Mutating a minibinder against a Bdellovibrionota L,D-TPase domain protein

The target is an L,D-TPase catalytic domain-containing protein from Bdellovibrionota.

Target sequence: MTLTNIFSKTLLCTLVTLVLNLNTSYADEMLNKDYYPAPLLGLDNFFAHHVIVAEKSTHKLYLYQNKEGFPALIKTYQMATGKKAGDKQYQGDHRTPEGVYYLTQFLTHQDLINRHGKQGEIYGVGAFVLNYPNPMDHQEGKTGGGIWLHSTNDETRIEKGLDSRGCIVTANSDLIDISRYIELERTPIVVVHEVPFLSRDAWLTKKAKVEKTISQWLNSWRNEDINGYIDTYHNDFRDPRKGNLAQFKAYKKAVFAASGTPQIELYDLSLLQSGEYIMATFKQSYKSSTIEDLGRKTLYLKQDGFYNWKIVSENWSKHGVQDIITEENHVAFEPSNRFFETNNPKKILGKRLLSSRIEETESEEKSN

Starting binder sequence: DDEEEYDPDERVFLLAEGMKELSAKGRERIEAAMQRAKAKNSGSGALTEEQFFDVMRVIRRMRRAQ

Modelled complex:
Amino acid sequence: MTLTNIFSKTLLCTLVTLVLNLNTSYADEMLNKDYYPAPLLGLDNFFAHHVIVAEKSTHKLYLYQNKEGFPALIKTYQMATGKKAGDKQYQGDHRTPEGVYYLTQFLTHQDLINRHGKQGEIYGVGAFVLNYPNPMDHQEGKTGGGIWLHSTNDETRIEKGLDSRGCIVTANSDLIDISRYIELERTPIVVVHEVPFLSRDAWLTKKAKVEKTISQWLNSWRNEDINGYIDTYHNDFRDPRKGNLAQFKAYKKAVFAASGTPQIELYDLSLLQSGEYIMATFKQSYKSSTIEDLGRKTLYLKQDGFYNWKIVSENWSKHGVQDIITEENHVAFEPSNRFFETNNPKKILGKRLLSSRIEETESEEKSN
Amino acid sequence: DDEEEYDPDERVFLLAEGMKELSAKGRERIEAAMQRAKAKNSGSGALTEEQFFDVMRVIRRMRRAQ
Repeated sequence: MTLTNIFSKTLLCTLVTLVLNLNTSYADEMLNKDYYPAPLLGLDNFFAHHVIVAEKSTHKLYLYQNKEGFPALIKTYQMATGKKAGDKQYQGDHRTPEGVYYLTQFLTHQDLINRHGKQGEIYGVGAFVLNYPNPMDHQEGKTGGGIWLHSTNDETRIEKGLDSRGCIVTANSDLIDISRYIELERTPIVVVHEVPFLSRDAWLTKKAKVEKTISQWLNSWRNEDINGYIDTYHNDFRDPRKGNLAQFKAYKKAVFAASGTPQIELYDLSLLQSGEYIMATFKQSYKSSTIEDLGRKTLYLKQDGFYNWKIVSENWSKHGVQDIITEENHVAFEPSNRFFETNNPKKILGKRLLSSRIEETESEEKSN
Repeated sequence: DDEEEYDPDERVFLLAEGMKELSAKGRERIEAAMQRAKAKNSGSGALTEEQFFDVMRVIRRMRRAQ
């Protein structure tokens, strides 16, 4: 009786403790189970410290922040996009391109007036220029240009949603606010039709799969393993100077024969997706006996027939990193008033004329 | 061409290919020039991008003279 009662009480306490621990763990998992935007697989503290996401289906801009490697939504804005739905293909198709871009230039209100006269008033307080077409757009044969993130002198356009010739249009106060988070040639803008979401576990799994390709690419390069290196590349890989994958392989064999054993390090990796492609961006430090540099590497990845991520385009640039001597000299980003002197659109526009009807002259004009 | 951005691999390749087209005496002179350029870098190291372009210009002149 006494021993049976002790055993029964011990078993009951163990089962209750186990059930409570399981319920507590399950409840904690459910309460802490976050859903992450699938396109934002990797944020960093240098390039993608913040990411602007343009969701065309909802006509919303989202501002995400890197929170210890996870994307955190901090702001939402309304926007209008191109009059025609669908991904931009050709100059003049009135579509907003879908892809991963960065902002290359800021045009002030005065710049727009100087450039366009009175018609410059349609862009409101200013404009950020996207790098459309990007390397993937070029490889896909897409045409056009002059795709901007700008405001407007007629904010009723934002309510329409499908209203521009391809630019992304916001209210004046919204452009001023989001500009506090922009660094030219660094802060990305991801343009998608619809943002899919993944559970934390699914998001981490997808991220790890892409990172595996980057890791194999880097290790094969460091070891000068030409077959392992080329295996990380997609069969559709093309380079404007080095040609197709077979020609690129021959080129890399020659580089490996000449470079000795290089020291290669990657810093500030971001992983951003639009459509079929992931853009991986990082600072790359390279040192061999003859050549040493620090620059921006961008890898575009696409799945192959086995659903493995493979490199389909590779680009080197000093854009956004030309003022960096070493990786440790970087100052952490803080939001600030770097493009506008005031939060009040009326002070920026000054003596502007308000029109009840505005004819948009799109920036998708052929440049000279 | 002078304004193109070459990644480090491209610079390794272009330097190696340029050197192959020189005489043995030309290669010795370029190697000496590279050592002098590297010696000007803080302590040691590889060619800077500017030094790389300077070396490539010398290689091109030497090839034309051969």

Every structure and every effect of a mutation described here is a computed prediction, not a measurement.

Problem: Each design mutates the best binder so far, called the template, which at first is the starting sequence. Is p.Asp9Glu, in helix 1, better, worse or the same for predicted binding?

Solution: Better, and it becomes the template. Like Asp9, Glu9 lies against target Trp221 and Val255 and forms a salt bridge with Lys252. It also hydrogen bonds to Trp221 and reaches target Tyr286, probably thanks to its extra methylene. Nearby, binder Asp7 gains a salt bridge with target Lys242, and binder Pro8 meets target Asp293.

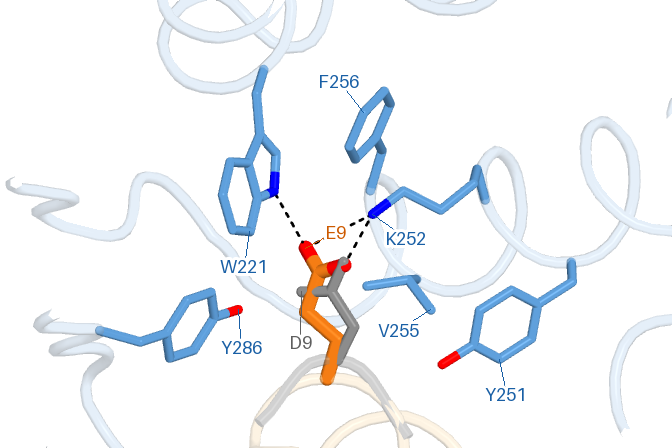
The p.Asp9Glu site, with the old side chain gray, the new one orange and target residues blue, including Trp221, Lys252, Val255 and Tyr286. The close-ups each come from a single predicted structure, whose polar contacts are dashed; the text counts only contacts that most of the models share.

Problem: Should I prioritize p.Thr48Asn, in the loop before helix 3, when choosing binders to make?

Solution: There is no particular reason to; predicted binding is about the same, and the template stays. Thr48 has no stable target contact, and Asn48 only grazes target Glu292. Binder Leu47 gains a backbone hydrogen bond with Glu292, but binder Glu49 approaches the similarly charged target Asp293, which may offset it.

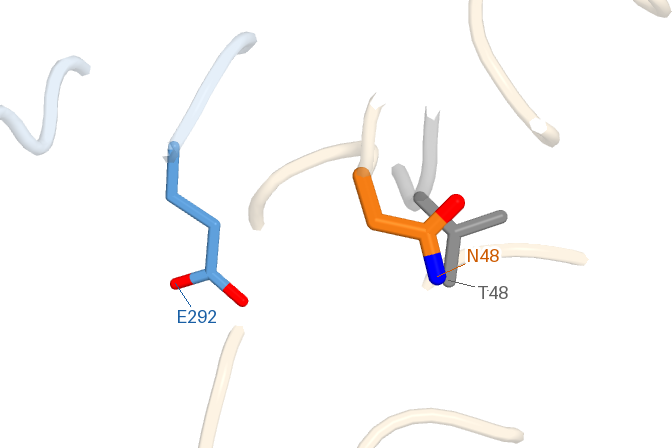
The p.Thr48Asn site beside target Glu292.

Problem: Would you expect p.Arg11Asp, in helix 1, to help the binder engage the target?

Solution: No, it is predicted to hinder engagement greatly and is dropped. Arg11 rests on target Ile291 and Asp293 and forms a salt bridge with the latter. Asp11 keeps only the Ile291 contact, and binder Asp7 loses its bridge to target Lys242. A short acid is probably a poor partner for a strand that already carries negative charge.

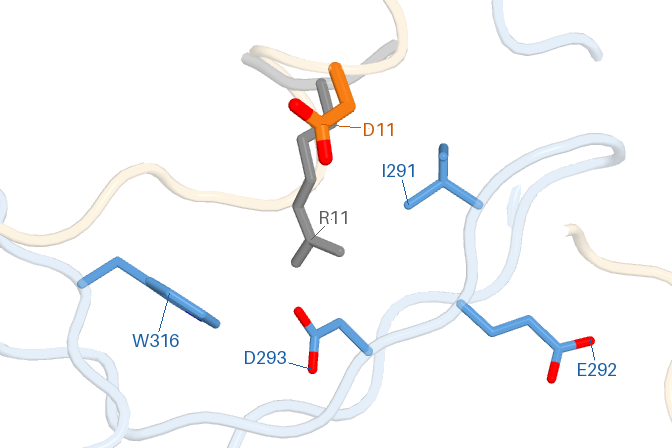
The p.Arg11Asp site with target Ile291, Glu292, Asp293 and Trp316.

Problem: Is p.Asp7Glu, in the loop before helix 1, expected to keep, gain or lose binding?

Solution: It is expected to keep it, and the template retains Asp7. Both acids touch target Trp316 and pair with Lys242. The longer Glu7 adds a salt bridge to target Lys297 but also nears Glu314, so attraction and repulsion may cancel.

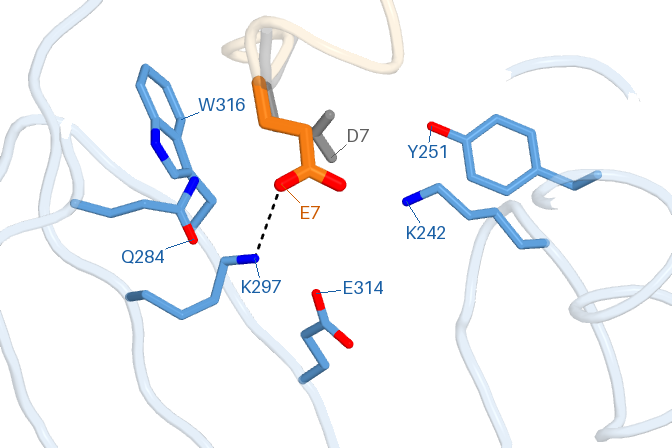
The p.Asp7Glu site with target Lys242, Lys297, Glu314 and Trp316.

Problem: Can you tell me whether p.Glu10Thr, in helix 1, is better than the template, worse or the same?

Solution: About the same in the prediction, so Glu10 stays. Thr10 trades salt bridges with target Arg241 and Lys242 for hydrogen bonds to Lys242 and Tyr251, while the backbone hydrogen bond to Tyr251 persists. Binder Asp7 also loses its bridge to Lys242. The new polar contacts seem to make up for the lost charge pairs.

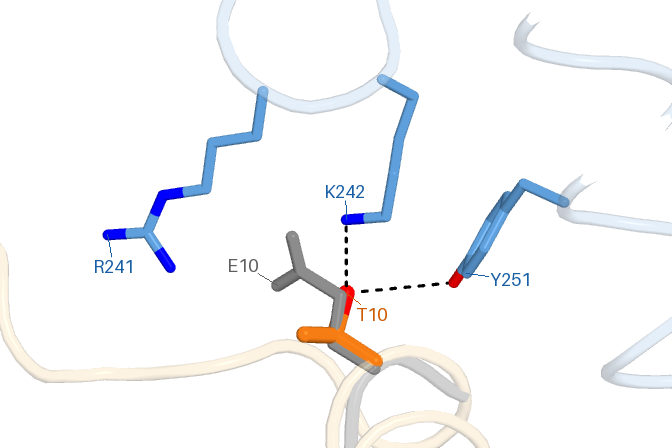
The p.Glu10Thr site with target Arg241, Lys242 and Tyr251.

Problem: Should I prioritize a design combining p.Arg11Met, p.Lys38Met and p.Glu49Arg, in helices 1, 2 and 3 respectively?

Solution: Yes; predicted binding rises, and all three mutations enter the template. Met11 still lies on target Ile291 and Asp293 but gives up the salt bridge. Arg49 now supplies a bridge to Asp293 and leans on target Trp316, whereas Glu49 has no lasting contact. Met38 stays against target Thr290 but loses the lysine's hydrogen bond to the Ser289 backbone.

In the binder's loop, Ser44 gains a backbone hydrogen bond to target Lys287, and Ala46 settles against target Lys287 and Thr290. Replacing an acid with a base near Asp293 plausibly helps, but this design cannot assign credit to any one mutation.

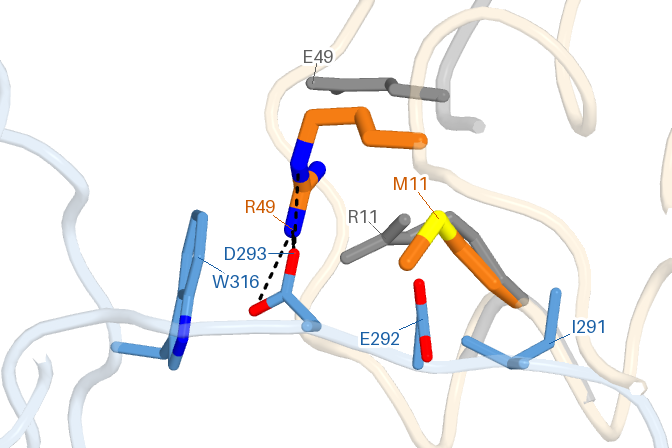
The p.Arg11Met and p.Glu49Arg sites with target Ile291, Glu292, Asp293 and Trp316.

Problem: Would you expect p.Phe13Trp in helix 1, together with the loop mutations p.Glu4Lys and p.Ala46Lys, to help engagement?

Solution: No, the set is predicted to hinder it and is not kept. Phe13 covers target Tyr251, Ala254 and Val255, while Trp13 contacts only Tyr251. Lys4 just brushes target Trp316, where Glu4 makes no regular contact. Lys46 keeps the alanine's contacts and adds a hydrogen bond to the target's Ser288 backbone, but binder Ser44 loses its bond to target Lys287. The bulkier indole may fit the target helix poorly, though the three effects cannot be separated.

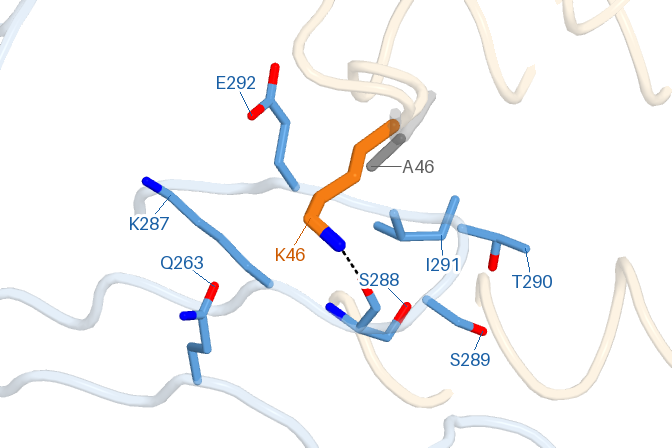
The p.Ala46Lys site with target Gln263 and Lys287 through Glu292.

Problem: I would like to learn whether p.Met11Phe, in helix 1, is expected to keep, gain or lose binding.

Solution: A large loss is expected, so Met11 stays. Phe11 touches target Ile291 but no longer Asp293. Binder Val12 comes away from Ile291, and binder Ser44 and Ala46 from target Lys287. A rigid ring may disturb a space that flexible methionine or arginine can fill. Like aspartate here, it fails to contact both Ile291 and Asp293.

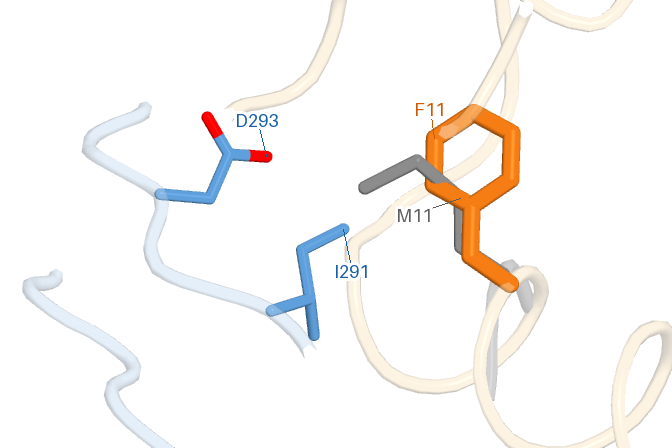
The p.Met11Phe site with target Ile291 and Asp293.

Problem: Is p.Phe13Tyr, in helix 1, better, worse or the same for predicted binding?

Solution: About the same, and the template keeps Phe13. Either ring lies across target Tyr251, Ala254 and Val255, which suggests that the ring does the work and the hydroxyl adds little.

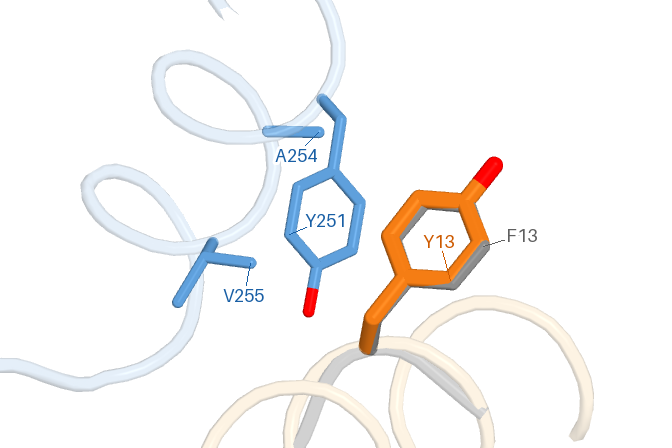
The p.Phe13Tyr site with target Tyr251, Ala254 and Val255.

Problem: Does p.Arg49Leu, in helix 3, deserve priority among binders to make?

Solution: No, deprioritize it; predicted binding falls, and Arg49 stays. Leucine loses both the salt bridge to target Asp293 and the contact with Trp316, and finds no replacement. Binder Met11, Leu15 and Ser44 also lose contacts with target Asp293, Thr290 and Lys287, respectively. This single mutation supports a role for arginine's reach and charge.

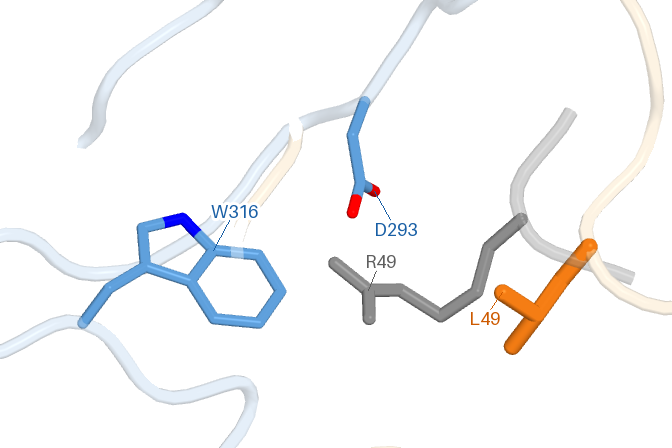
The p.Arg49Leu site with target Asp293 and Trp316.

Problem: Would you expect p.Ala24Pro, in helix 2, to help the binder engage?

Solution: No, predicted engagement seems unaffected, and the template is unchanged. Neither residue makes a sustained contact with the target, which probably explains the indifference.

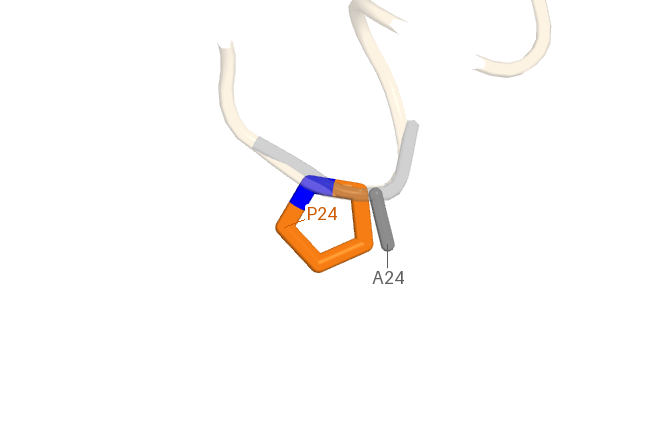
The p.Ala24Pro site, with no target residue near enough to draw.

Problem: Is p.Pro8Asn, at the start of helix 1, likely to keep, gain or lose binding in the prediction?

Solution: It is predicted to lose a great deal, so Pro8 stays. Proline nestles against target Tyr286, Asp293 and Trp316, while asparagine keeps only the two aromatic partners. That difference hardly explains so large a drop. Proline's nonpolar ring may suit those aromatics better than an amide does, and may also steady the start of the helix.

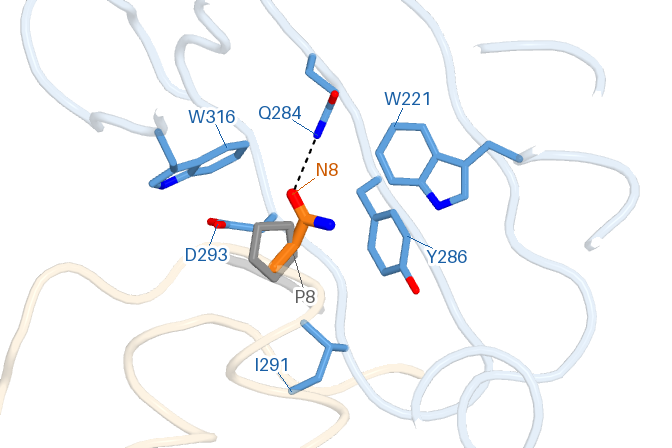
The p.Pro8Asn site with target residues including Tyr286, Asp293 and Trp316.

Problem: Compared with the template, is p.Glu28Ala, in helix 2, better, worse or the same?

Solution: Computed binding is about the same, and Glu28 stays. Neither side chain holds a contact with the target, so this charge appears unimportant to the interface.

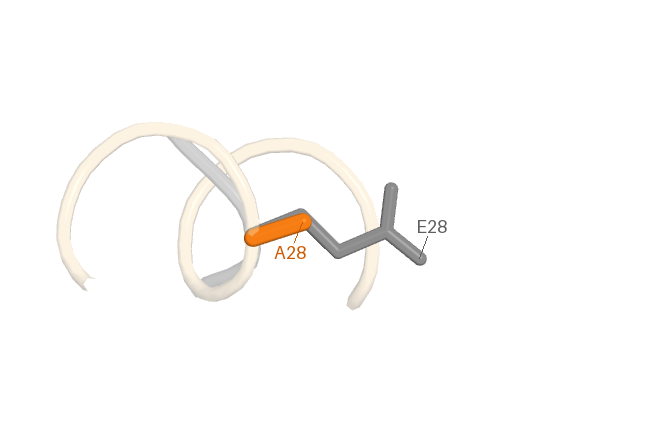
The p.Glu28Ala site, with no target residue close enough to show.

Problem: Should I prioritize p.Phe13Tyr and p.Glu21Ala in helix 1, combined with p.Ala24Pro in helix 2?

Solution: Not particularly; predicted binding is essentially unchanged, and none is carried forward. Tyr13 again matches phenylalanine's contacts, while binder positions 21 and 24 stay out of the interface. Binder Thr48 gains a contact with target Glu292, to no evident benefit.

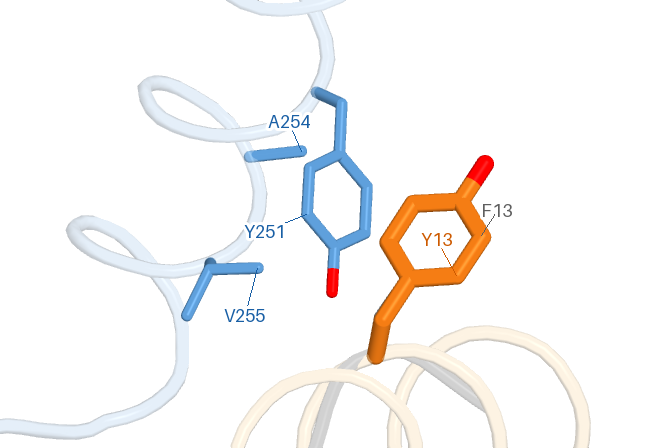
The p.Phe13Tyr site in this design, with target Tyr251, Ala254 and Val255.

The best design overall carries p.Asp9Glu, p.Arg11Met, p.Lys38Met and p.Glu49Arg. It is predicted to bind far better than the starting binder, and its interface is modelled with confidence.

Final binder sequence: DDEEEYDPEEMVFLLAEGMKELSAKGRERIEAAMQRAMAKNSGSGALTREQFFDVMRVIRRMRRAQ

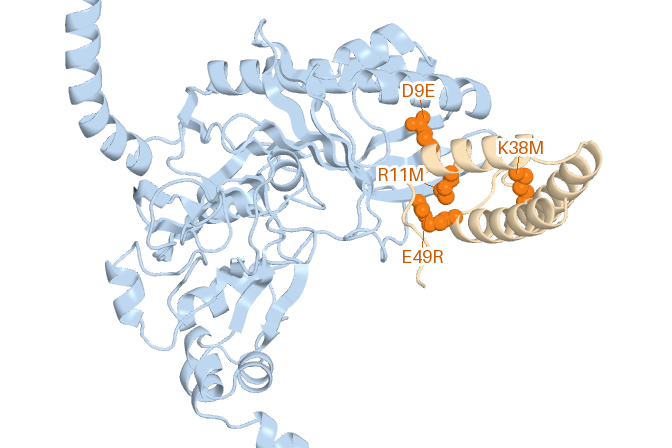
The whole final complex, with the target pale blue, the binder pale orange and the side chains that differ from the start as orange spheres.

The predictions favor a binder whose first helix carries much of the interface. They prefer proline at 8, against target Tyr286 and Trp316, and glutamate at 9, reaching target Trp221 and Lys252. Position 11 suits a long, flexible side chain spanning target Ile291 and Asp293, and position 13 suits phenylalanine or tyrosine. Near target Lys242 there is more freedom, with either acid at binder position 7 and glutamate or threonine at 10.

Beyond that helix, they favor arginine at 49 to pair with target Asp293, in the company of methionines at 11 and 38. Binder Val12, Leu47 and Phe52 gather around target Ile291, and the Leu47 backbone hydrogen bonds to target Thr290 and Glu292, though these three binder positions are untested. Mutations at 21, 24 and 28 seem to offer little. The choices to avoid are asparagine at 8, aspartate or phenylalanine at 11, leucine at 49, and the combination of tryptophan at 13 with lysines at 4 and 46.